The starting design is an 82-residue minibinder that lays its strands and loops against a mostly helical site on a DUF7344 domain-containing protein from Halohasta.

Target: MSNSHPPTQTDASTLLTDTIRRRICSILTDPDPPVSERDLAGELAARCLDTPANEITPDQRQQQLIQLHHHQLPKLADYGLVTYDQSMRTVSITDAGREALAAVSDGQQNPRAAVTVTN

Starting binder: SREEFEEARRKIYELAKKYGAEVKESDFEGWTYFGVKLPPEEPLEKAYEIHEEFKEAMKPYEAMVNIDVQGFDKEIAVYVKN

Binder residues F28, W31, Y33, M64 and Y79 pack against the target helix that carries I66, Q67 and H70. Among the binder's loop residues, E29 forms a salt bridge with target R89, N66 hydrogen-bonds to target Q67, and D68 pairs with target R21 and K75. All structures and binding changes here are computed, and none has been measured at the bench.

## Mutant 1: Y79V

Here is what Y79V does to the binder: it leaves predicted affinity about the same. From the fourth strand, tyrosine covers target I66, Q67 and H70, whereas the shorter valine reaches only I66. The pose shifts and binder W31 picks up target D59, Q62 and Q63, which may compensate. The starting design stays.

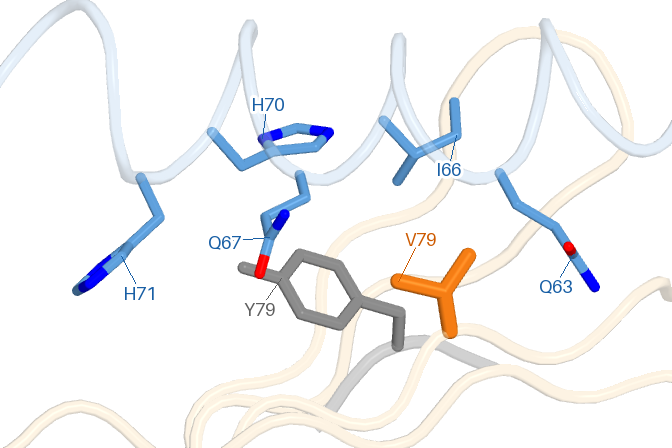
Y79V near target I66, Q67 and H70, with the old side chain gray, the new one orange and target residues blue. These views use one predicted model apiece and draw its polar contacts as dashes; the text goes by what most predictions agree on, which may be fewer bonds.

## Mutant 2: D27Y+D68G+Q70E

The binder with D27Y+D68G+Q70E is predicted to be weaker than the best design so far. Glycine gives up D68's salt bridges to target R21 and K75 and its hydrogen bond to target H71. In a shifted pose, binder E70 takes over those salt bridges, while position 27 still only grazes target H70. Losing the aspartate is a plausible cause, though it is not isolated. None of the mutations is kept.

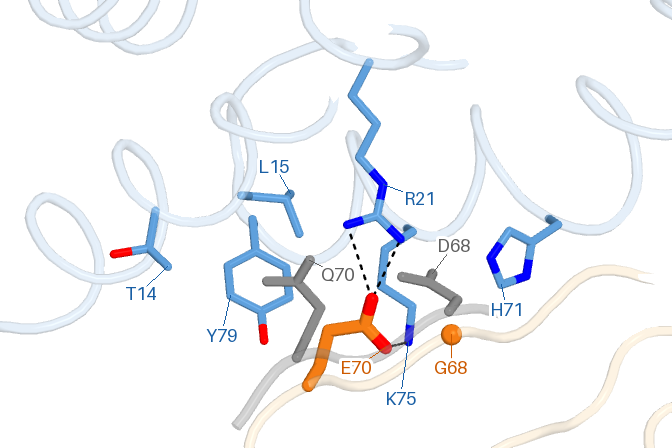
Q70E and D68G with target L15, R21, H71, K75 and Y79.

## Mutant 3: R2P+D27S

After R2P+D27S, the modelled interface is plausibly more stable. Binder position 2, in the first helix, has no lasting target contact with either residue, and position 27, in the first strand, just brushes target H70 either way. The pose shifts, but the contacts do not explain the gain. Both mutations carry forward.

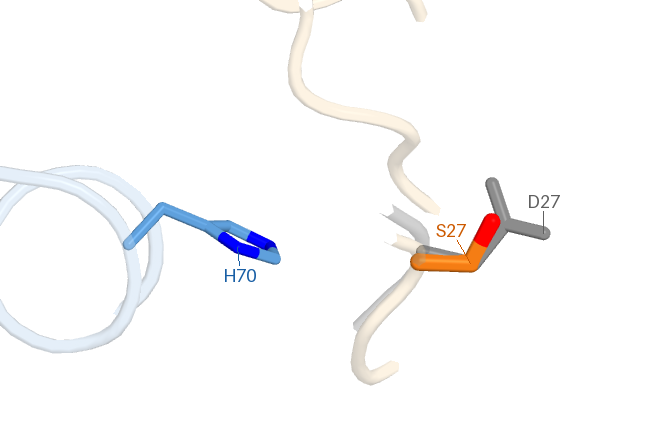
D27S beside target H70.

## Mutant 4: A77P

For A77P, the computed verdict is stabilizing for binding. Alanine in the binder's fourth strand makes no consistent contact, but proline packs against target H71, and binder E75 gains a salt bridge to target K75. The ring probably supplies a little nonpolar surface and may also steady the neighboring loop. A77P joins the best design so far.

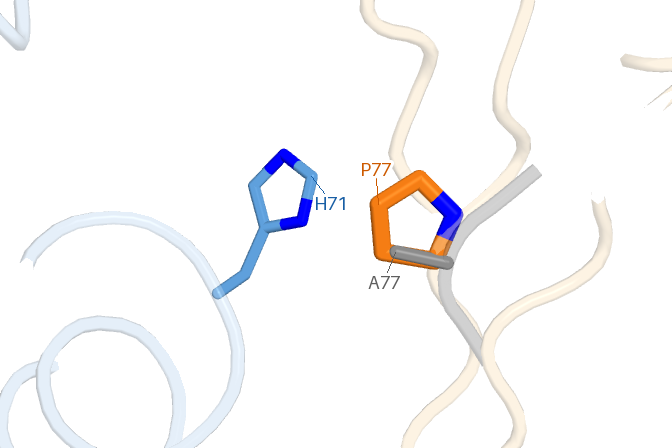
A77P beside target H71.

## Mutant 5: E42V+G71P

Against the target, E42V+G71P makes for an essentially unchanged binder in the prediction. Binder loop position 42 stays off the interface, and P71 makes only glancing contact with target T14. Binder Q70 gains a hydrogen bond to target K75 and binder F72 settles on target D11 and T14, without evident benefit. Neither mutation is retained.

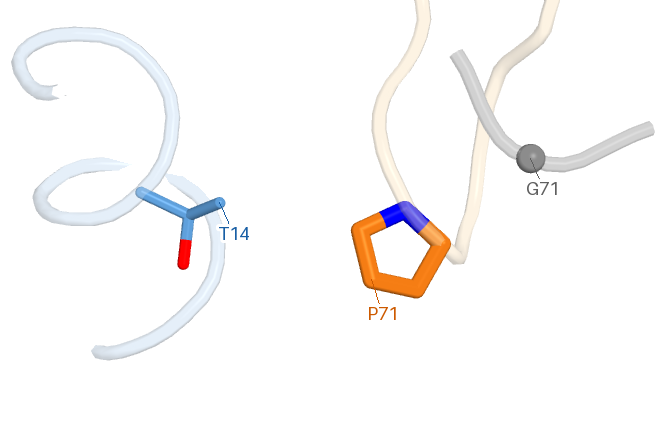
G71P near target T14.

## Mutant 6: G71P

G71P on its own keeps predicted affinity about where it is. Proline again grazes target T14, binder Q70 bonds to target K75, and binder F72 packs on target T14 and L15, while binder M64 loses target Q67. Stiffening this one loop position seems to rearrange contacts for no net gain, so the mutation is set aside.

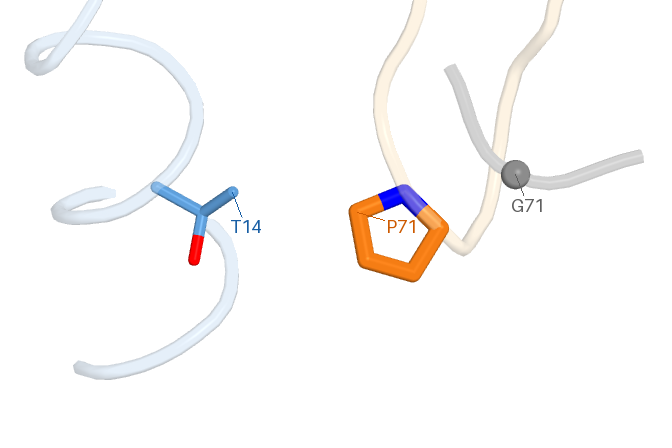
G71P alone, with target T14.

## Mutant 7: F28T+N66H

The binder with F28T+N66H is predicted to be comparable to the best design so far. F28 spans target L65, I66, H69, H70 and R89; threonine retains packing only on H70 but hydrogen-bonds to R89. At binder position 66, histidine trades the hydrogen bond to target Q67 for packing on Q67, V117 and T118. The pose shifts, and the new contacts may offset the lost aromatic surface. Neither change carries forward.

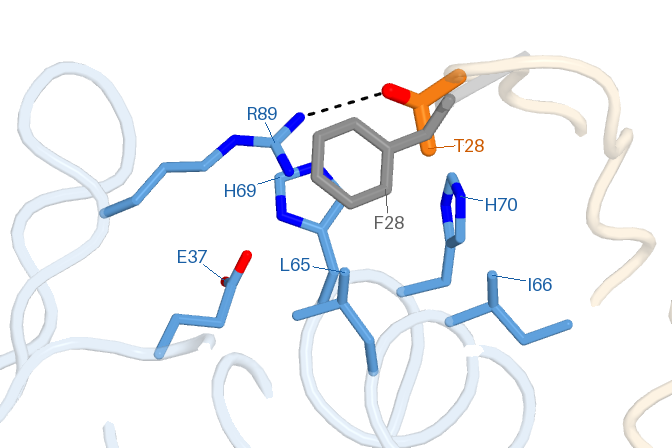
F28T among target L65, I66, H69, H70 and R89.

## Mutant 8: G71P+F72G+D73P

With G71P+F72G+D73P, the predicted interface is plausibly more stable. Binder P71 now packs against target D11, T14, L15 and Y79 and makes a backbone hydrogen bond to K75, while binder Q70 gains one to target R21. Binder D68 also loses a close, presumably repulsive approach to target D18. G72 scarcely meets the target, and P73 forfeits the aspartate's salt bridge to K75.

Since G71P alone is neutral, I infer that one or both neighboring changes reshape the loop so the proline can seat. All three are kept.

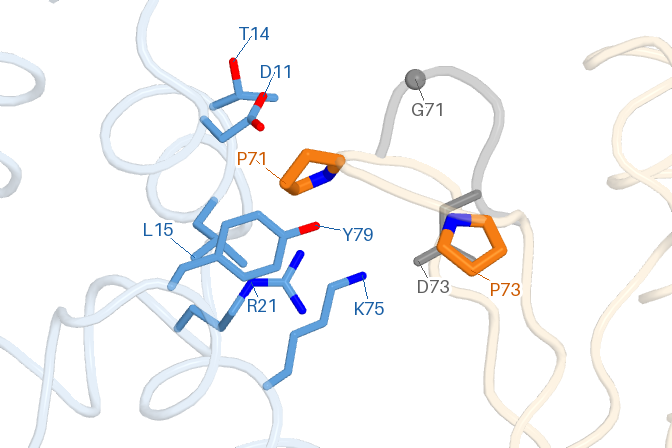
G71P and D73P with target D11, T14, L15, R21, K75 and Y79, the old binder laid onto the new pose.

## Mutant 9: S26Y+F28S

The computed verdict on S26Y+F28S is destabilizing for binding. Binder Y26 packs on target H70, but S28 abandons the phenylalanine's broad footprint and only skims target Q62 and I66. As the pose shifts, binder E29 loses its salt bridge to target R89, and binder M64 leaves target I66 and Q67. Unlike the earlier threonine, serine makes no hydrogen bond to R89, which may matter, though its partner mutation and background also differ. Both are dropped.

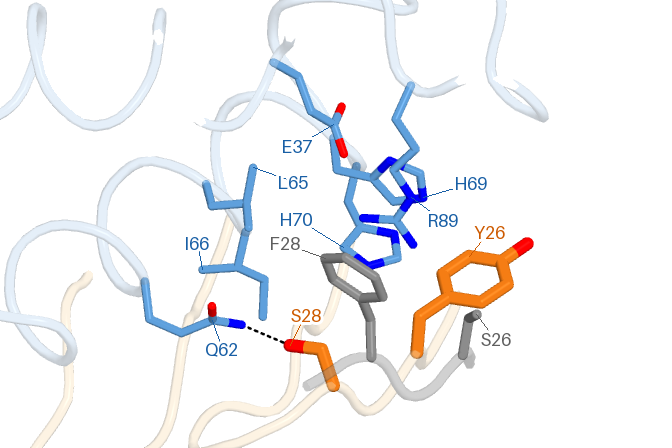
F28S and S26Y with target Q62, L65, I66, H69, H70 and R89.

## Mutant 10: Q70E

Q70E makes for a binder expected to hold the target about as well as before. Like glutamine, glutamate in this loop packs on target T14 and makes a backbone hydrogen bond to R21, and neither contact needs a charge. Binder K55 and M64 pick up target V115 and T116 to no clear effect. Glutamine stays.

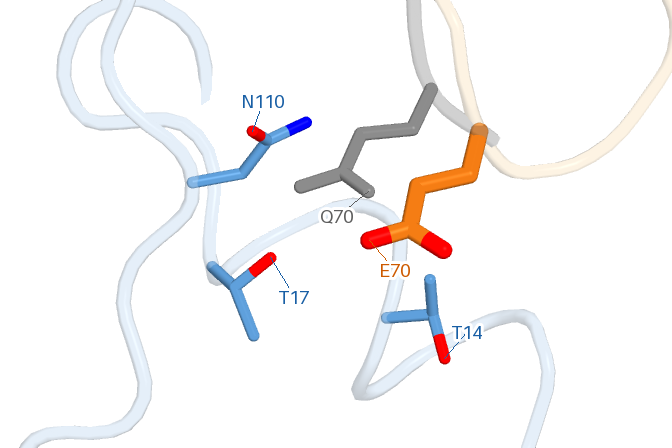
Q70E near target T14, T17 and N110.

## Mutant 11: Q70D

Q70D, too, leaves predicted affinity roughly unchanged. The shorter aspartate preserves the contacts with target T14 and R21 and adds a backbone hydrogen bond to target R112. In this loop arrangement, binder position 70 appears to tolerate modest changes in length and charge. The mutation is not adopted.

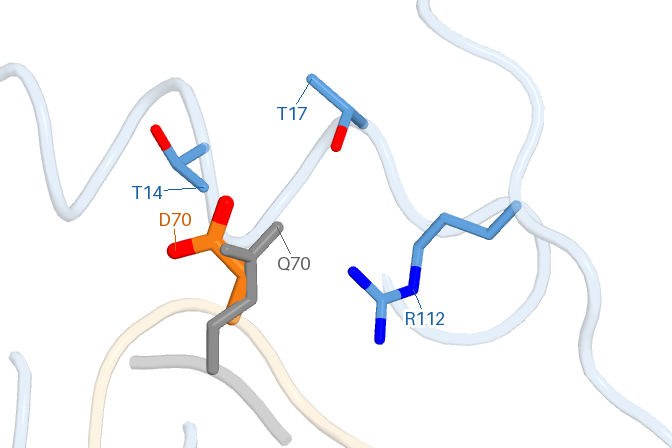
Q70D near target T14, T17 and R112.

## Mutant 12: S27D

The binder with S27D is a comparable hit in the prediction. Restoring the original aspartate leaves only the same faint contact with target H70, and binder E75 gains a hydrogen bond to target H71. Serine thus looks dispensable here, hinting that R2P matters in mutant 3, although the background has changed. S27 remains.

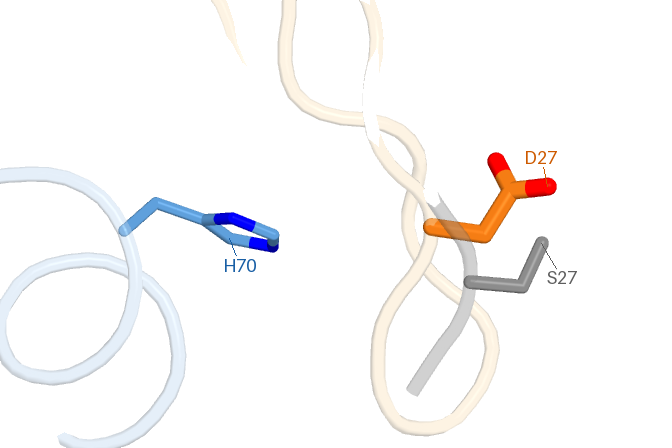
S27D beside target H70.

## Mutant 13: G72K

After G72K, the modelled interface is plausibly less stable. Both residues merely brush target Y79, and farther away binder M64 loses target Q67. The local contacts explain little, but glycine allows backbone angles that lysine disfavors, and the stretch between two prolines may need that freedom. Glycine stays.

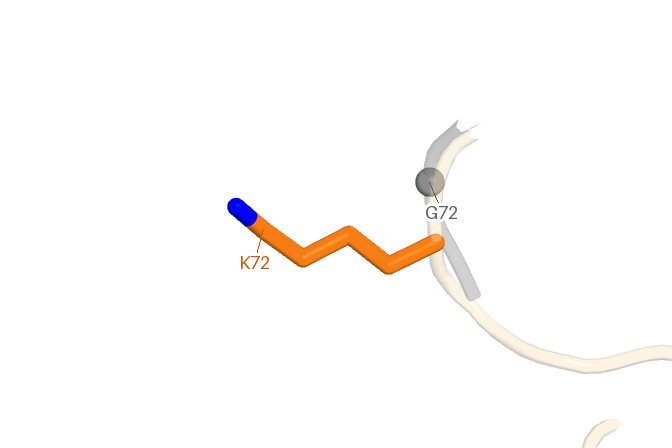
G72K with the old binder laid onto the new pose and no target residue close enough to draw.

## Mutant 14: E29V

E29V comes out as destabilizing for predicted binding. Valine preserves this loop's backbone hydrogen bond to target Q62 but cannot form the salt bridge to R89. Binder F28, W31 and M64 also lose target R89, Q62 and I66, respectively, although binder S26 gains a hydrogen bond to target H70. The charge pair probably helps hold the surrounding packing in place, and glutamate is retained.

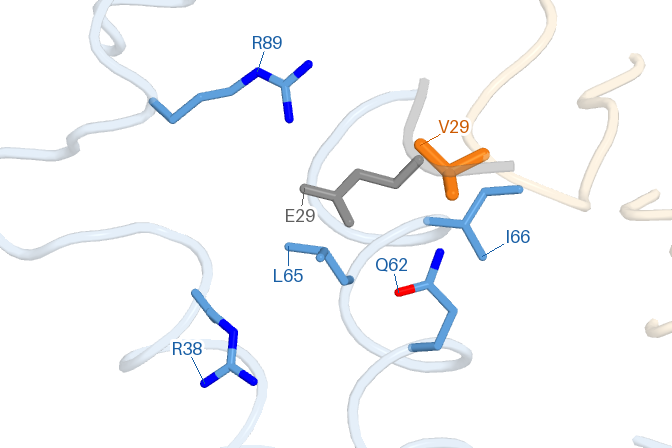
E29V with target R38, Q62, L65, I66 and R89.

## Mutant 15: S26H+N66L+P71D

Against the target, S26H+N66L+P71D makes for a far worse predicted binder. Binder H26 packs on target H70, and binder L66 replaces the hydrogen bond to target Q67 with packing. Binder D71 still engages target Y79, but loses T14, L15 and the bond to K75, and puts its negative charge near target D11. The pose shifts too. Repulsion and lost packing are likely contributors, though the mutations are not separated. None is kept.

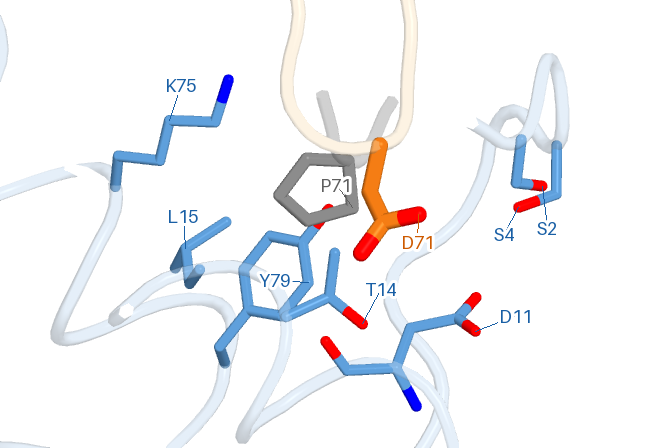
P71D among target D11, T14, L15, K75 and Y79.

## Mutant 16: W31L+N66L+P71I

Here is what W31L+N66L+P71I does: it lowers predicted affinity sharply. In the second strand, binder L31 keeps target I66 but loses Q62. Binder L66 again forgoes the hydrogen bond to target Q67, and binder I71 keeps the proline's contacts except target T14. Binder M64 slips off target I66 and Q67. Both this mutant and the previous one carry N66L and remove P71, so either change could be costly. The best design so far stands.

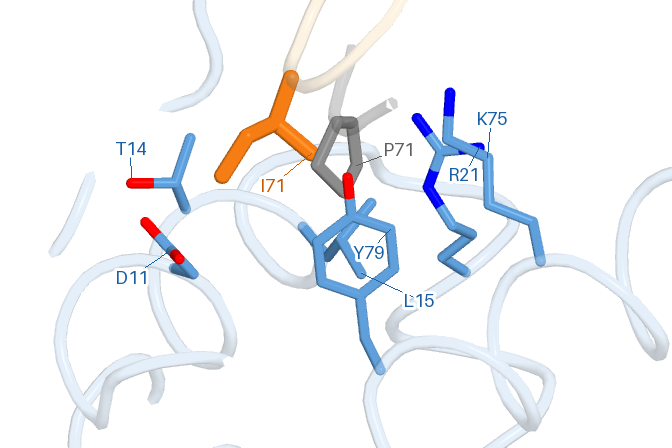
P71I among target D11, T14, L15, R21, K75 and Y79.

## The final design

The best design overall is mutant 8, carrying R2P+D27S+G71P+F72G+D73P+A77P. It is predicted to bind far better than the start, with a confidently modelled interface.

Final binder: SPEEFEEARRKIYELAKKYGAEVKESSFEGWTYFGVKLPPEEPLEKAYEIHEEFKEAMKPYEAMVNIDVQPGPKEIPVYVKN

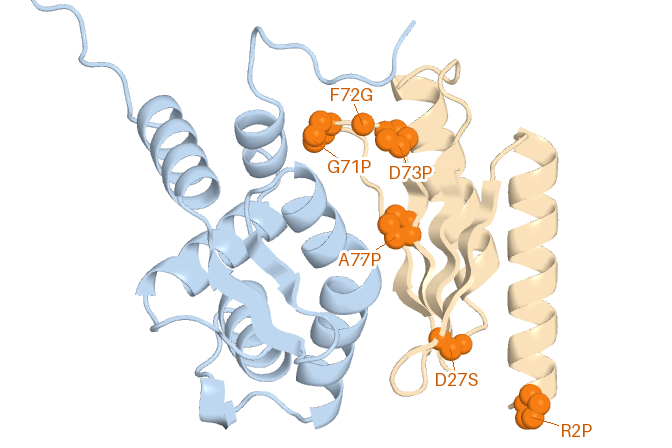
The final complex, with the target pale blue, the binder pale orange and side chains that differ from the start as orange spheres.

The predictions favor aromatic and nonpolar cover over the target helix around I66 and H70, supplied by binder F28, W31, Y33, M64 and Y79. There is some latitude, since Y79V and F28T+N66H are both tolerated. Beside that patch, they favor acidic side chains facing the target's basic ones: binder E29 for target R89 and, less directly tested, binder D68 for target R21 and K75.

They also favor a compact proline at binder position 77 against target H71, and a proline-glycine-proline loop at 71 to 73 that seats P71 on target T14, L15 and Y79. Binder position 70 accepts glutamine, glutamate or aspartate, and position 27 serine or aspartate.

The predictions argue against valine at binder position 29 and lysine at 72. On the weaker evidence of combined mutations, they also disfavor serine at 28, glycine at 68, leucine at 31 or 66, and replacing P71, whether with isoleucine or with an acid that would face target D11.